# Side-chain swaps in a nanobody against a DUF3806 domain

The surface this nanobody covered in the models combined a hydrophobic patch, formed by helix and loop residues, with charged and polar side chains on either side. It belongs to a DUF3806 domain-containing protein from the PVC group of bacteria. All structures and binding changes described here were computed, and none was measured in the lab.

Target sequence: MNTPEQEPEELVVETAEGTVFSHTTEVEDFPQKVIPVNSAESVQFQSWEQNASEFLTAYAEPQSKNELIQYDEAFKAWQVSPVKQHSAQDVINLLGAYLGQRMVRDFDMEWVMVTDQYGQDYAVRHKSSELMTFPFSSVMKRIEDNEHEFIHGVYHVLKHELENGEFKQRTNSEQGGPPIP

Starting nanobody (VHH): DVQLVESGGGLVQPGGSLRLSCAASGRTFSIYVMGWFRQAPGKAREFVVAIYRSGATNDAVSLEGRFTISRDNAKNTVYLQINSLRPEDTAVYYCASDVGRYFSYPTSASDFDYWGQGTLVTVSS

Co-folded model of the target and the binder:
């Protein structure tokens, strides 16, 4: 906050992962920056998405025709396997890119880098609304929490949220200017 | 801030049903997801079900669809309908809320910002 702390106020802090609101001081905090990914990053994410099918083949015995459920089955099999052929970072990269690229293609979203006071993270952002989510961190969280099934759920809840307009639509001025809290 | 108050717990017989309520107050417009967790004696707190502001729901697969969440937006209240109650459903049930501007898929206790004090459900013959 570059102004003097005029008065104590309730501080509201938003982070990249579903966050806690409390109270906020003046909005002179470190503002969030949202920047489109560059072409090298885009190519990398496409490569990881393509390689995700090898993860599916290595771990899944598909019992469903639904690809999202097949990936959930493979993720669970990888997590419980006593001998892992893929590192946690490999799985974050592959499944995060798969999920994010699926969102880009199916829901008119785009990859961005989000920077705030807590660090940087890749997200997919809906092109015409405020909706944004973090596919790589979502996978990482599930690995850390030893949760086995989330890909199908994330996809379909996101679809429902986009269809029902839960997130505020972005205007042309908001798309062209720096984000302001 | 958000305050959450659960009610509706009590003693029920196996095979019975129970409906829990969670009334939210305070900055309720900021709530994105409301959920239910439970904690049996000596066990970790466990995710049961969540409902999004849009009405979408997510329930724990291990509970076999016996737990249904619903929402009354006019009352800022969510309900948990528990059917076919079993002794292992005995627990303190907690309501929790996740406030935020980003899409998320909260499924663990660390994902939720505000918590109620809990309501006890006891299933005994």
């Amino acid at each position: 906050m570059n102004t003097p702390e005029q008065e104590p106020e309730e501080l509201v802090v938003e982070t990249a992962e579903g966050t806690v609101f409390s109270h906020t001081t003046e909005v002179e905090d470190f503002p969030q920056k949202v920047i489109p990914v560059n072409s090298a990053e885009s190519v990398q994410f496409q490569s990881w998405e393509q390689n995700a099918s090898e993860f599916l083949t290595a771990y899944a015995e598909p019992q469903s025709k639904n690809e999202l459920i097949q990936y959930d089955e493979a993720f669970k099999a990888w997590q419980v396997s006593p001998v892992k052929q893929h590192s946690a970072q490999d799985v974050i990269n592959l499944l995060g890119a798969y999920l994010g690229q699926r969102m880009v293609r199916d829901f008119d979203m785009e990859w961005v880098m989000v920077t705030d006071q807590y660090g940087q993270d890749y997200a997919v952002r809906h092109k015409s609304s405020e909706l944004m989510t973090f596919p790589f961190s979502s996978v990482m969280k599930r690995i850390e929490d030893n949760e086995h099934e989330f890909i199908h759920g994330v996809y379909h809840v996101l679809k429902h949220e986009l269809e029902n307009g839960e997130f505020k639509q972005r205007t042309n001025s908001e798309q062209g200017g720096p984000p302001i809290p | 801030d958000v305050q959450l108050v659960e009610s509706g717990g009590g003693l029920v017989q196996p095979g019975g049903s129970l409906r829990l309520s969670c009334a939210a107050s305070g900055r309720t417009f900021s709530i994105y997801v409301m959920g239910w967790f439970r904690q049996a004696p000596g066990k970790a707190r466990e995710f049961v079900v969540a409902i999004y502001r849009s009405g979408a729901t997510n329930d724990a697969v291990s509970l076999e669809g016996r737990f249904t969440i619903s929402r009354d937006n006019a009352k800022n209240t969510v309900y948990l309908q528990i059917n076919s109650l079993r002794p292992e459903d005995t627990a303190v049930y907690y309501c929790a809320s996740d406030v935020g501007r980003y899409f998320s898929y909260p499924t663990s206790a660390s994902d939720f910002d505000y918590w109620g004090q809990g309501t006890l459900v006891t299933v005994s013959s």

Numbering runs sequentially along each chain, without an antibody scheme. At the start, the binder's CDR3 lay across the target's hydrophobic patch, including Phe134, Phe150 and Val157, and reached the charged stretch from Lys141 to Glu147. CDR1 and CDR2 met the target around His160 and Glu161.

Each variant was built on the running best and compared with it. Every swap is in the binder.

## Arg101 to Lys and Pro106 to Val

In CDR3, Arg101 only grazed target Phe167, and Pro106 had no lasting contact. Predicted binding improved under the pair, which became the running best.

Lys101 brushed target Gln32, while Val106 still made no steady contact. Elsewhere, binder Ser54 gained a backbone hydrogen bond to target Glu161 and packing against Glu161 and Asn164. Binder Ser108 lost its hydrogen bond to target Asp145, and binder Asp111 its packing on target Lys141. The loop may have settled differently, but neither swap can be credited alone.

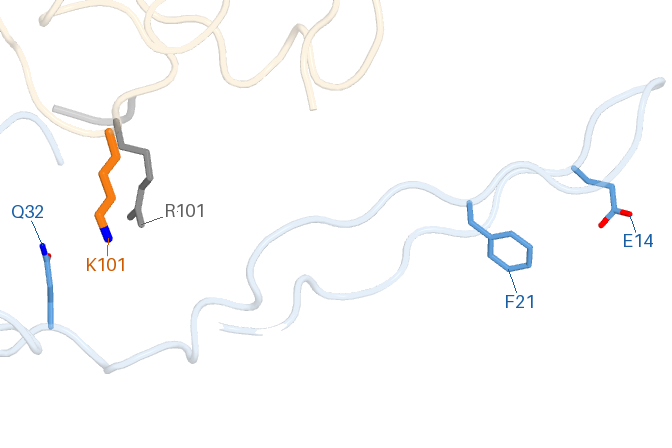
Arg101 to Lys near target Glu14, Phe21 and Gln32, with the old side chain gray, the new one orange and target residues blue. These views use one predicted model apiece and draw its polar contacts as dashes; the description keeps to bonds found in a majority of the models.

## Ser108 to Arg

Ser108 in CDR3 lightly touched target Lys141, Asp145 and Glu147. The swap appeared to impair predicted binding and was dropped.

Arg108 formed a salt bridge with target Asp145, but also brought positive charge close to Lys141 and Arg142. The pose shifted, and binder Asp111 lost its salt bridge to target Lys141. On this patch of mixed charge, the new ion pair probably cost more than it gave.

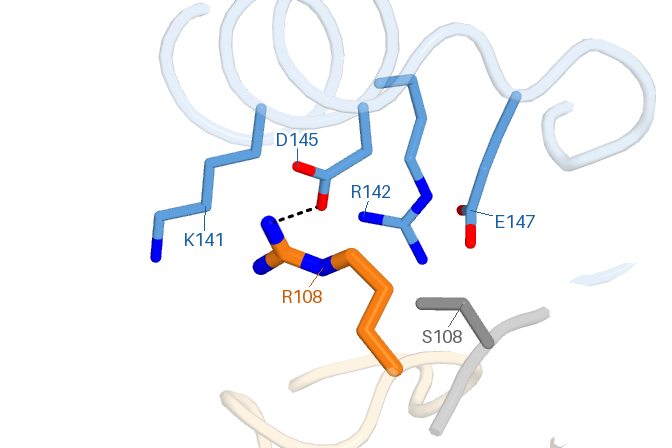
Ser108 to Arg with target Lys141, Arg142, Asp145 and Glu147.

## Ser30 to Asn

Ser30 in CDR1 had no steady partner on the target. The substitution was about neutral for predicted affinity and was not kept.

Asn30 found no partner either, as might be expected for a polar exchange outside the interface. Binder Tyr32 stopped packing on target Glu161, at no evident cost.

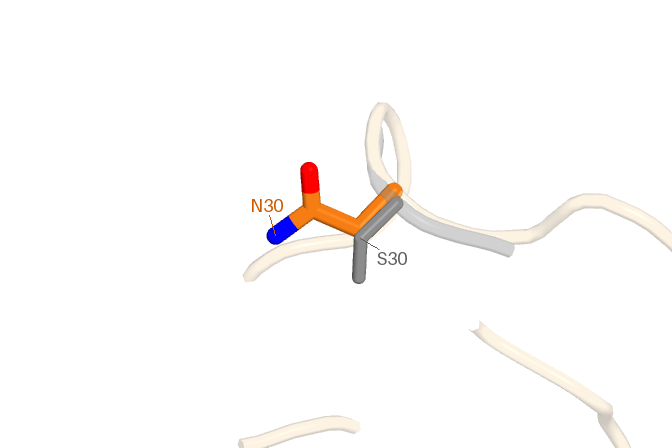
Ser30 to Asn, with no target residue near enough to draw.

## Tyr102 to His, Tyr105 to Phe and Thr107 to Asp

In CDR3, Tyr102 hydrogen-bonded to target Gln32 and packed on Met132 and Phe134. Tyr105 lay against target Phe150, Gly153, Val154 and Val157, with a backbone hydrogen bond to Arg142. Thr107 hydrogen-bonded to target Lys141, Arg142 and Glu147. These swaps probably left the binder holding far less tightly, going by the prediction, and were discarded.

No reliable pose emerged. Histidine has less reach than tyrosine, phenylalanine lacks the hydroxyl, and aspartate could repel target Glu147, so any of them might have contributed.

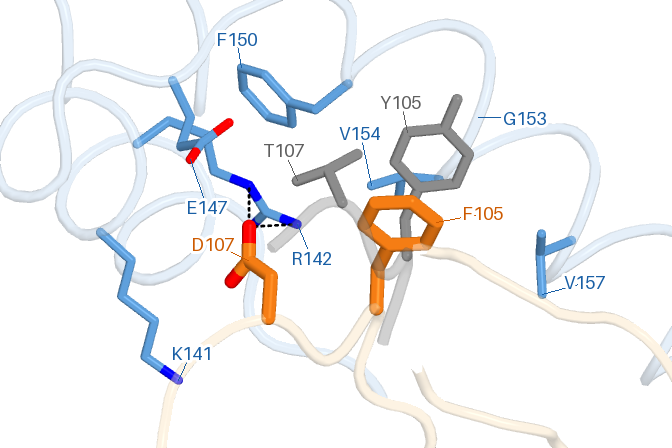
Tyr105 to Phe and Thr107 to Asp with target Lys141, Arg142, Glu147, Phe150 and Val157.

## Ser54 to Lys and Tyr102 to Met

Ser54 in CDR2 hydrogen-bonded to target His160 and Glu161 and packed on Asn164, while Tyr102 spanned target Gln32, Met132 and Phe134. The binder's predicted grip was greatly loosened, and the running best stood.

Lys54 kept the backbone hydrogen bond to target Glu161 but lost serine's side-chain bonds. Met102 retained only target Phe134, plausibly because it has neither a broad ring nor a hydroxyl. New CDR2 backbone bonds to target Glu161 evidently did not compensate.

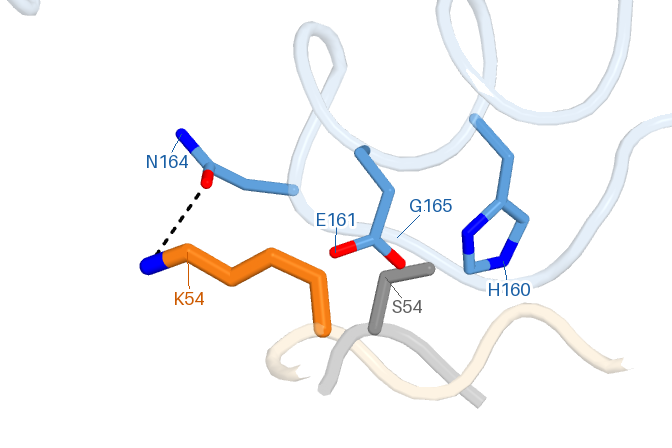
Ser54 to Lys with target His160, Glu161, Asn164 and Gly165.

## Ser54 to His and Tyr105 to Leu

Ser54 bonded to target His160 and Glu161, and Tyr105 covered the patch around target Val154. Predicted binding was severely impaired under these swaps, so neither was kept.

The pose shifted. His54 gave up serine's side-chain bonds and reached the backbone of target Glu166. Leu105 touched the same residues as tyrosine, but binder Phe103 lost contact with target Glu161, and binder Thr107 its bond to target Arg142. Leucine may have filled the patch less well, though the contacts do not settle which swap was responsible.

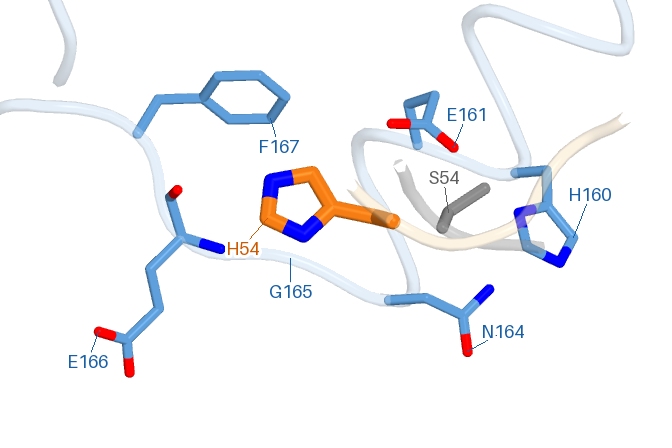
Ser54 to His with target His160, Glu161 and Asn164 through Phe167.

## Arg53 to Tyr, Gly55 to Arg and Ser108 to Tyr

All three residues made only glancing contacts: Arg53 with target Glu161 and Glu166, Gly55 with His160 and Glu161, and Ser108 with Lys141, Asp145 and Glu147. The combination appeared to weaken predicted binding greatly and was set aside.

The binder could not be placed with confidence. Bulky replacements for glycine and serine may have crowded the interface rim, and a positive charge near target glutamates was also lost.

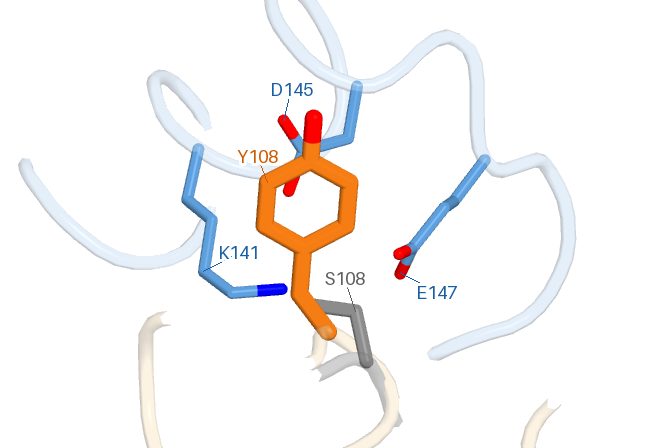
Ser108 to Tyr, overlaid on the earlier pose, with target Lys141, Asp145 and Glu147.

## Ser54 to Lys

Here Ser54, the partner of target His160, Glu161 and Asn164, changed alone. The substitution was roughly neutral for predicted affinity and was not carried forward.

In a shifted pose, Lys54 kept the backbone bond to target Glu161 and packed on Asn164, Gly165 and Arg170, despite sharing the last one's charge. Binder Gly55 and Ala56 added backbone bonds to target Glu161, perhaps offsetting the lost hydroxyl. This points to Met102, alone or in combination, as the trouble in the earlier pair.

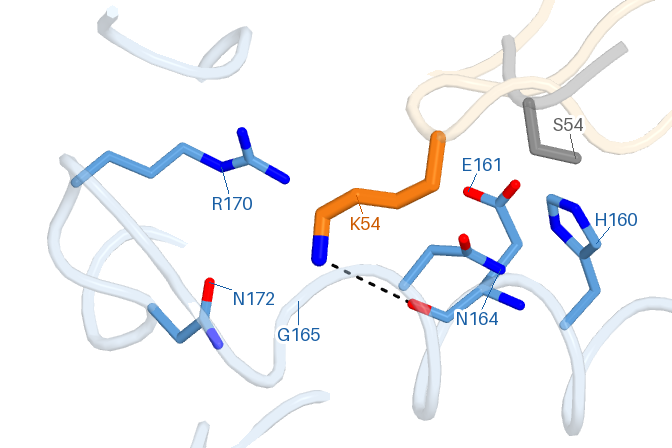
Ser54 to Lys with target His160, Glu161, Asn164, Gly165 and Arg170.

## Tyr102 to Trp

Tyr102 combined packing on target Met132 and Phe134 with a hydrogen bond to Gln32. The swap probably left the modelled binder attached less tightly, and tyrosine stayed.

Trp102 preserved the packing but lost the hydrogen bond, and the pose moved. Together with the methionine result, this suggests that the site suits a ring with a hydroxyl at its tip.

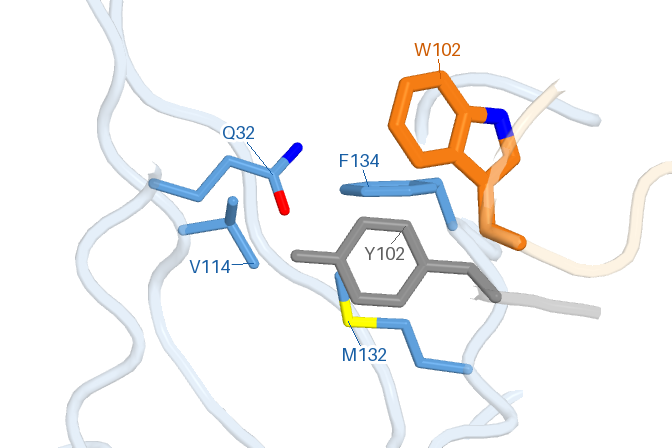
Tyr102 to Trp with target Gln32, Val114, Met132 and Phe134.

## Ser54 to Asn and Tyr105 to Ile

Ser54 bonded to target His160 and Glu161, while Tyr105 rested on target Phe150, Gly153, Val154 and Val157. The predicted grip was loosened drastically, and the variant was dropped.

No dependable pose was found. Since position 54 had tolerated lysine, Ile105 was the likelier cause: a branched side chain may fit poorly where a flat ring lay against a helix glycine.

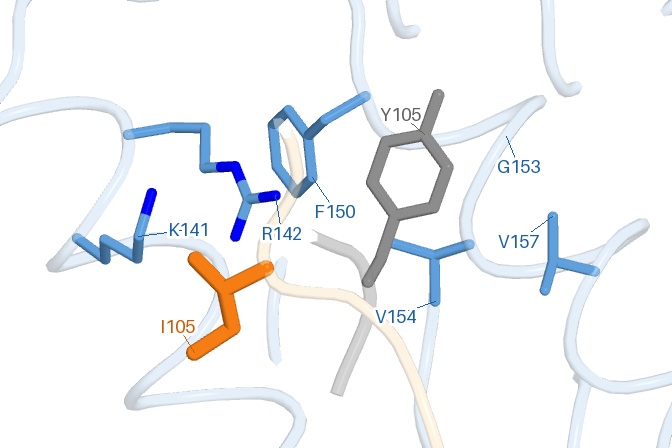
Tyr105 to Ile, overlaid on the earlier pose, with target Arg142, Phe150, Gly153, Val154 and Val157.

## Tyr32 to Arg

The binder's Tyr32, in CDR1, hydrogen-bonded to and packed on target Glu161. Binding was predicted to improve under this swap, and it became the running best.

Arg32 made no steady contact, so the contacts do not explain the gain. Longer-range attraction to the acidic target surface is possible, but no salt bridge appeared.

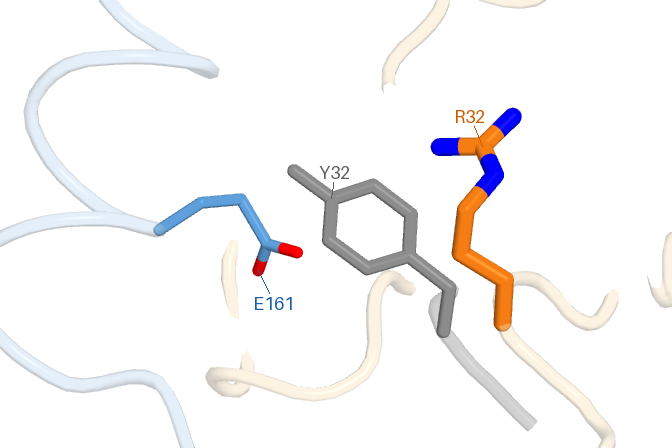
Tyr32 to Arg with target Glu161.

## Gly55 to Glu, Tyr102 to His and Phe103 to Leu

Gly55 just touched target His160, and Tyr102 met target Gln32, Met132 and Phe134. Phe103 in CDR3 nestled among target Leu131, Thr133, Val157, Leu158 and Glu161, its backbone hydrogen-bonding to Met132 and Thr133. The swaps appeared to damage predicted binding severely and were discarded.

The pose became uncertain. Shrinking two adjacent aromatics probably weakened the central packing, and Glu55 may have repelled target Glu161, but their shares cannot be separated.

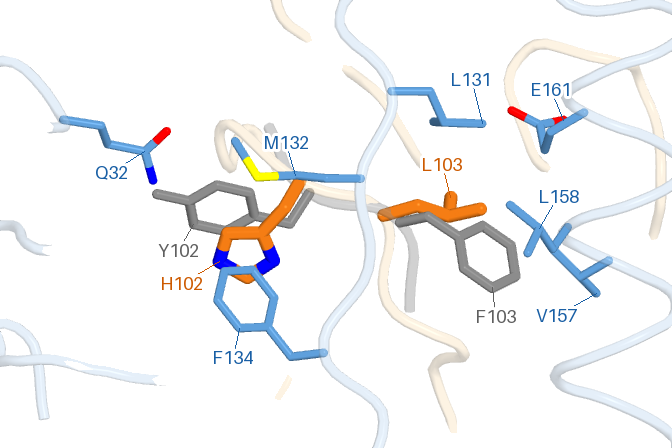
Phe103 to Leu and Tyr102 to His with target Gln32, Leu131, Met132, Phe134, Val157 and Leu158.

## Gly55 to Thr, Ser110 to Met and Tyr114 to Ile

Gly55 skimmed target His160. In CDR3, Ser110 skimmed target Lys141 and Asp145, and Tyr114 had no stable contact. These substitutions sharply reduced predicted affinity and were not kept.

There was no trustworthy pose, and such light contacts hardly explain its loss. One possibility is that CDR2 needed a backbone shape that glycine adopts more easily than threonine.

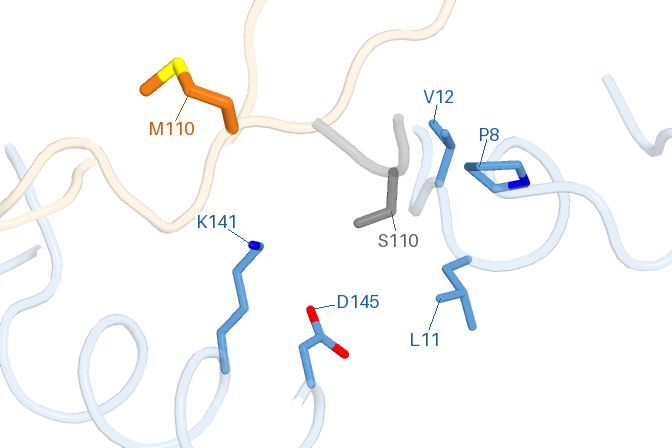
Ser110 to Met, overlaid on the earlier pose, with target Pro8, Leu11, Val12, Lys141 and Asp145.

## Ser110 to Glu

Ser110 sat at the rim, in slight contact with target Lys141 and Asp145. The swap probably left the modelled binder holding about as tightly, and the running best stood.

The pose shifted, and Glu110 made no lasting contact, even with target Lys141. The position seemed able to take a longer polar side chain without profiting from it.

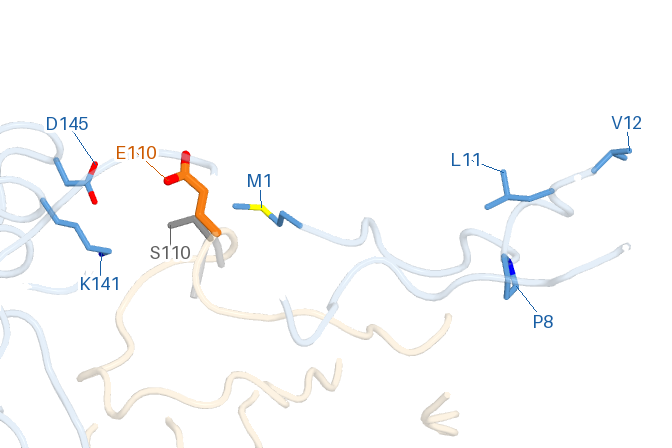
Ser110 to Glu with target Met1, Pro8, Leu11, Val12, Lys141 and Asp145.

## Asp113 to Glu and Tyr114 to Ile

Neither of these CDR3 residues had a steady target contact. The predicted grip stayed much as it was, and the pair was not adopted.

Both replacements remained unengaged, although binder Arg53 gained a backbone bond to target Glu161 and packing on Phe167. Tolerance of Ile114 here moved suspicion for the earlier triple toward Thr55 or Met110.

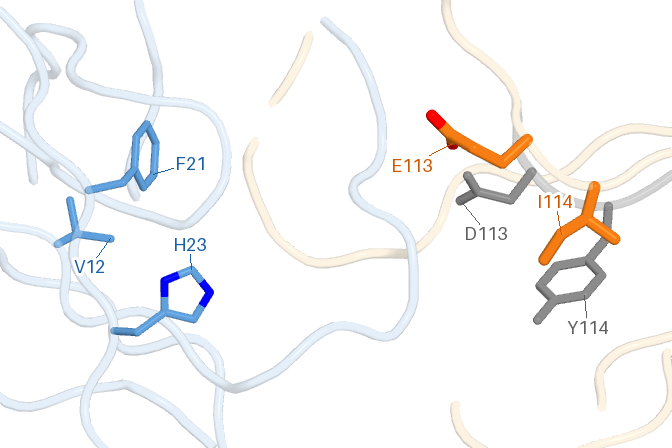
Tyr114 to Ile and Asp113 to Glu with target Val12, Phe21 and His23.

## Arg27 to Gln, Ala56 to Asn and Tyr105 to Asn

Arg27 in CDR1 had no regular contact, Ala56 in CDR2 packed on target His160, and Tyr105 covered the target's hydrophobic helix face. Predicted binding was heavily impaired under the three swaps, which were dropped.

No convincing pose remained. A small polar amide at 105 would cover target Phe150, Val154 and Val157 poorly, making it the leading suspect, though it was not tested alone.

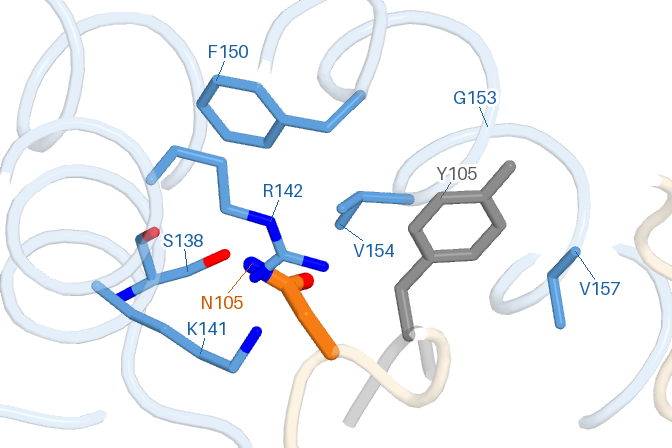
Tyr105 to Asn, overlaid on the earlier pose, with target Arg142, Phe150, Gly153, Val154 and Val157.

## Asp98 to Tyr, Ser104 to Glu and Thr107 to Ser

Within CDR3, Asp98 and Ser104 lacked steady contacts, while Thr107 hydrogen-bonded to target Arg142 and Glu147. The combination appeared to improve predicted binding and became the running best.

Ser107 preserved both bonds, consistent with its keeping the hydroxyl. Tyr98 and Glu104 made no steady contacts, the pose shifted, and binder Ser108 lost a hydrogen bond to target Lys141. The contacts leave the gain unexplained, and no single swap can claim it.

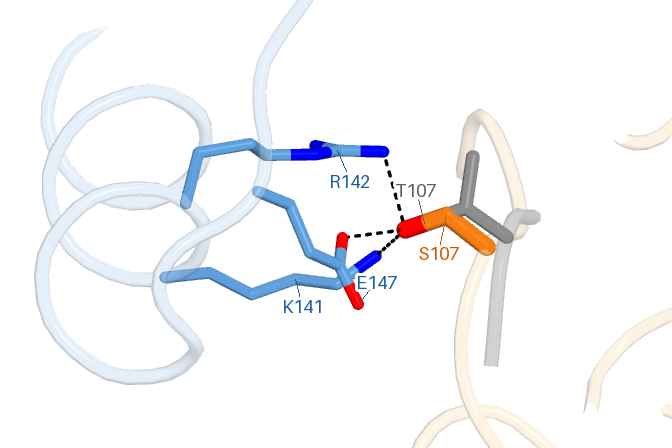
Thr107 to Ser with target Lys141, Arg142 and Glu147.

## Tyr105 to Glu and Ser107 to Asn

Tyr105 packed on target Phe150, Gly153, Val154 and Val157, and Ser107 bridged target Arg142 and Glu147. The substitutions greatly reduced predicted affinity, so the running best stood.

The complex had no credible pose. Burying a carboxylate against hydrophobic residues was probably costly, and asparagine may have failed to reproduce serine's bonds.

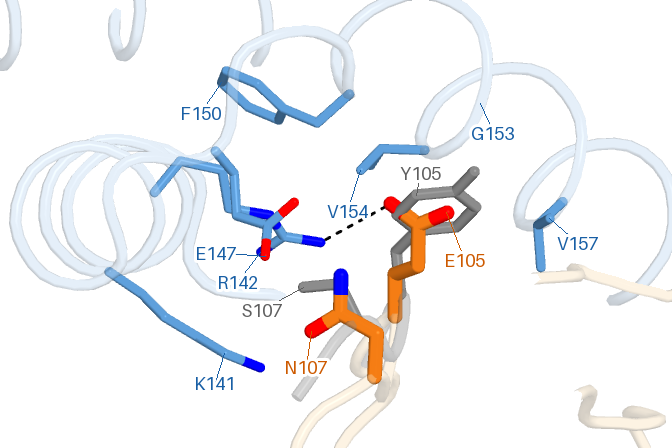
Tyr105 to Glu and Ser107 to Asn with target Arg142, Glu147, Phe150, Val154 and Val157.

## The overall best design

The best design carried Tyr32 to Arg, Asp98 to Tyr, Arg101 to Lys, Ser104 to Glu, Pro106 to Val and Thr107 to Ser. It was predicted to bind far better than the start, with a confidently modelled interface.

Final sequence: DVQLVESGGGLVQPGGSLRLSCAASGRTFSIRVMGWFRQAPGKAREFVVAIYRSGATNDAVSLEGRFTISRDNAKNTVYLQINSLRPEDTAVYYCASYVGKYFEYVSSASDFDYWGQGTLVTVSS

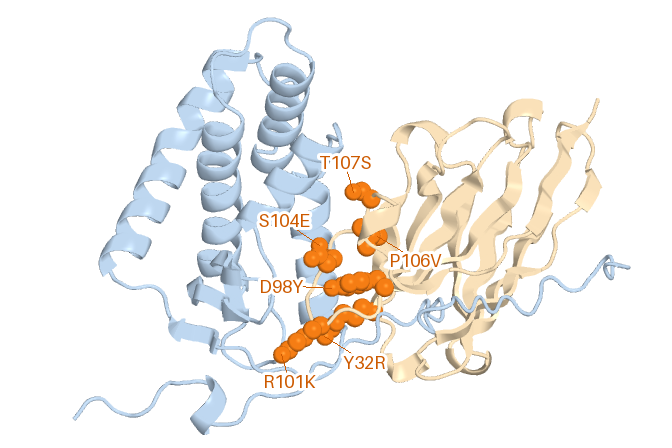
The final complex, with the target pale blue, the binder pale orange and side chains that differ from the start as orange spheres.

## What this target wants from a binder

The predictions favor an aromatic core in the binder's CDR3: Tyr102 packing on target Met132 and Phe134 while bonding to Gln32, Phe103 between target Leu131 and the Val157–Leu158 helix face, and Tyr105 over target Phe150, Gly153 and Val154. Every variant that altered these positions fared worse, although only Tyr102 was changed alone.

Around that core, they favor a small hydroxyl side chain at binder position 107 for target Arg142 and Glu147, and keeping binder Asp111 paired with target Lys141. In CDR2, Tyr52 and Ala56 supplied packing on target Val157 and His160, while Ser54 bonded to His160 and Glu161 but could give way to lysine.

The predictions argue against arginine at binder position 108, against smaller or charged replacements for the aromatics and, more tentatively, against replacing Gly55, which was only tried in combinations. The gains came from variants that left the aromatic core intact and mostly changed residues with little steady target contact.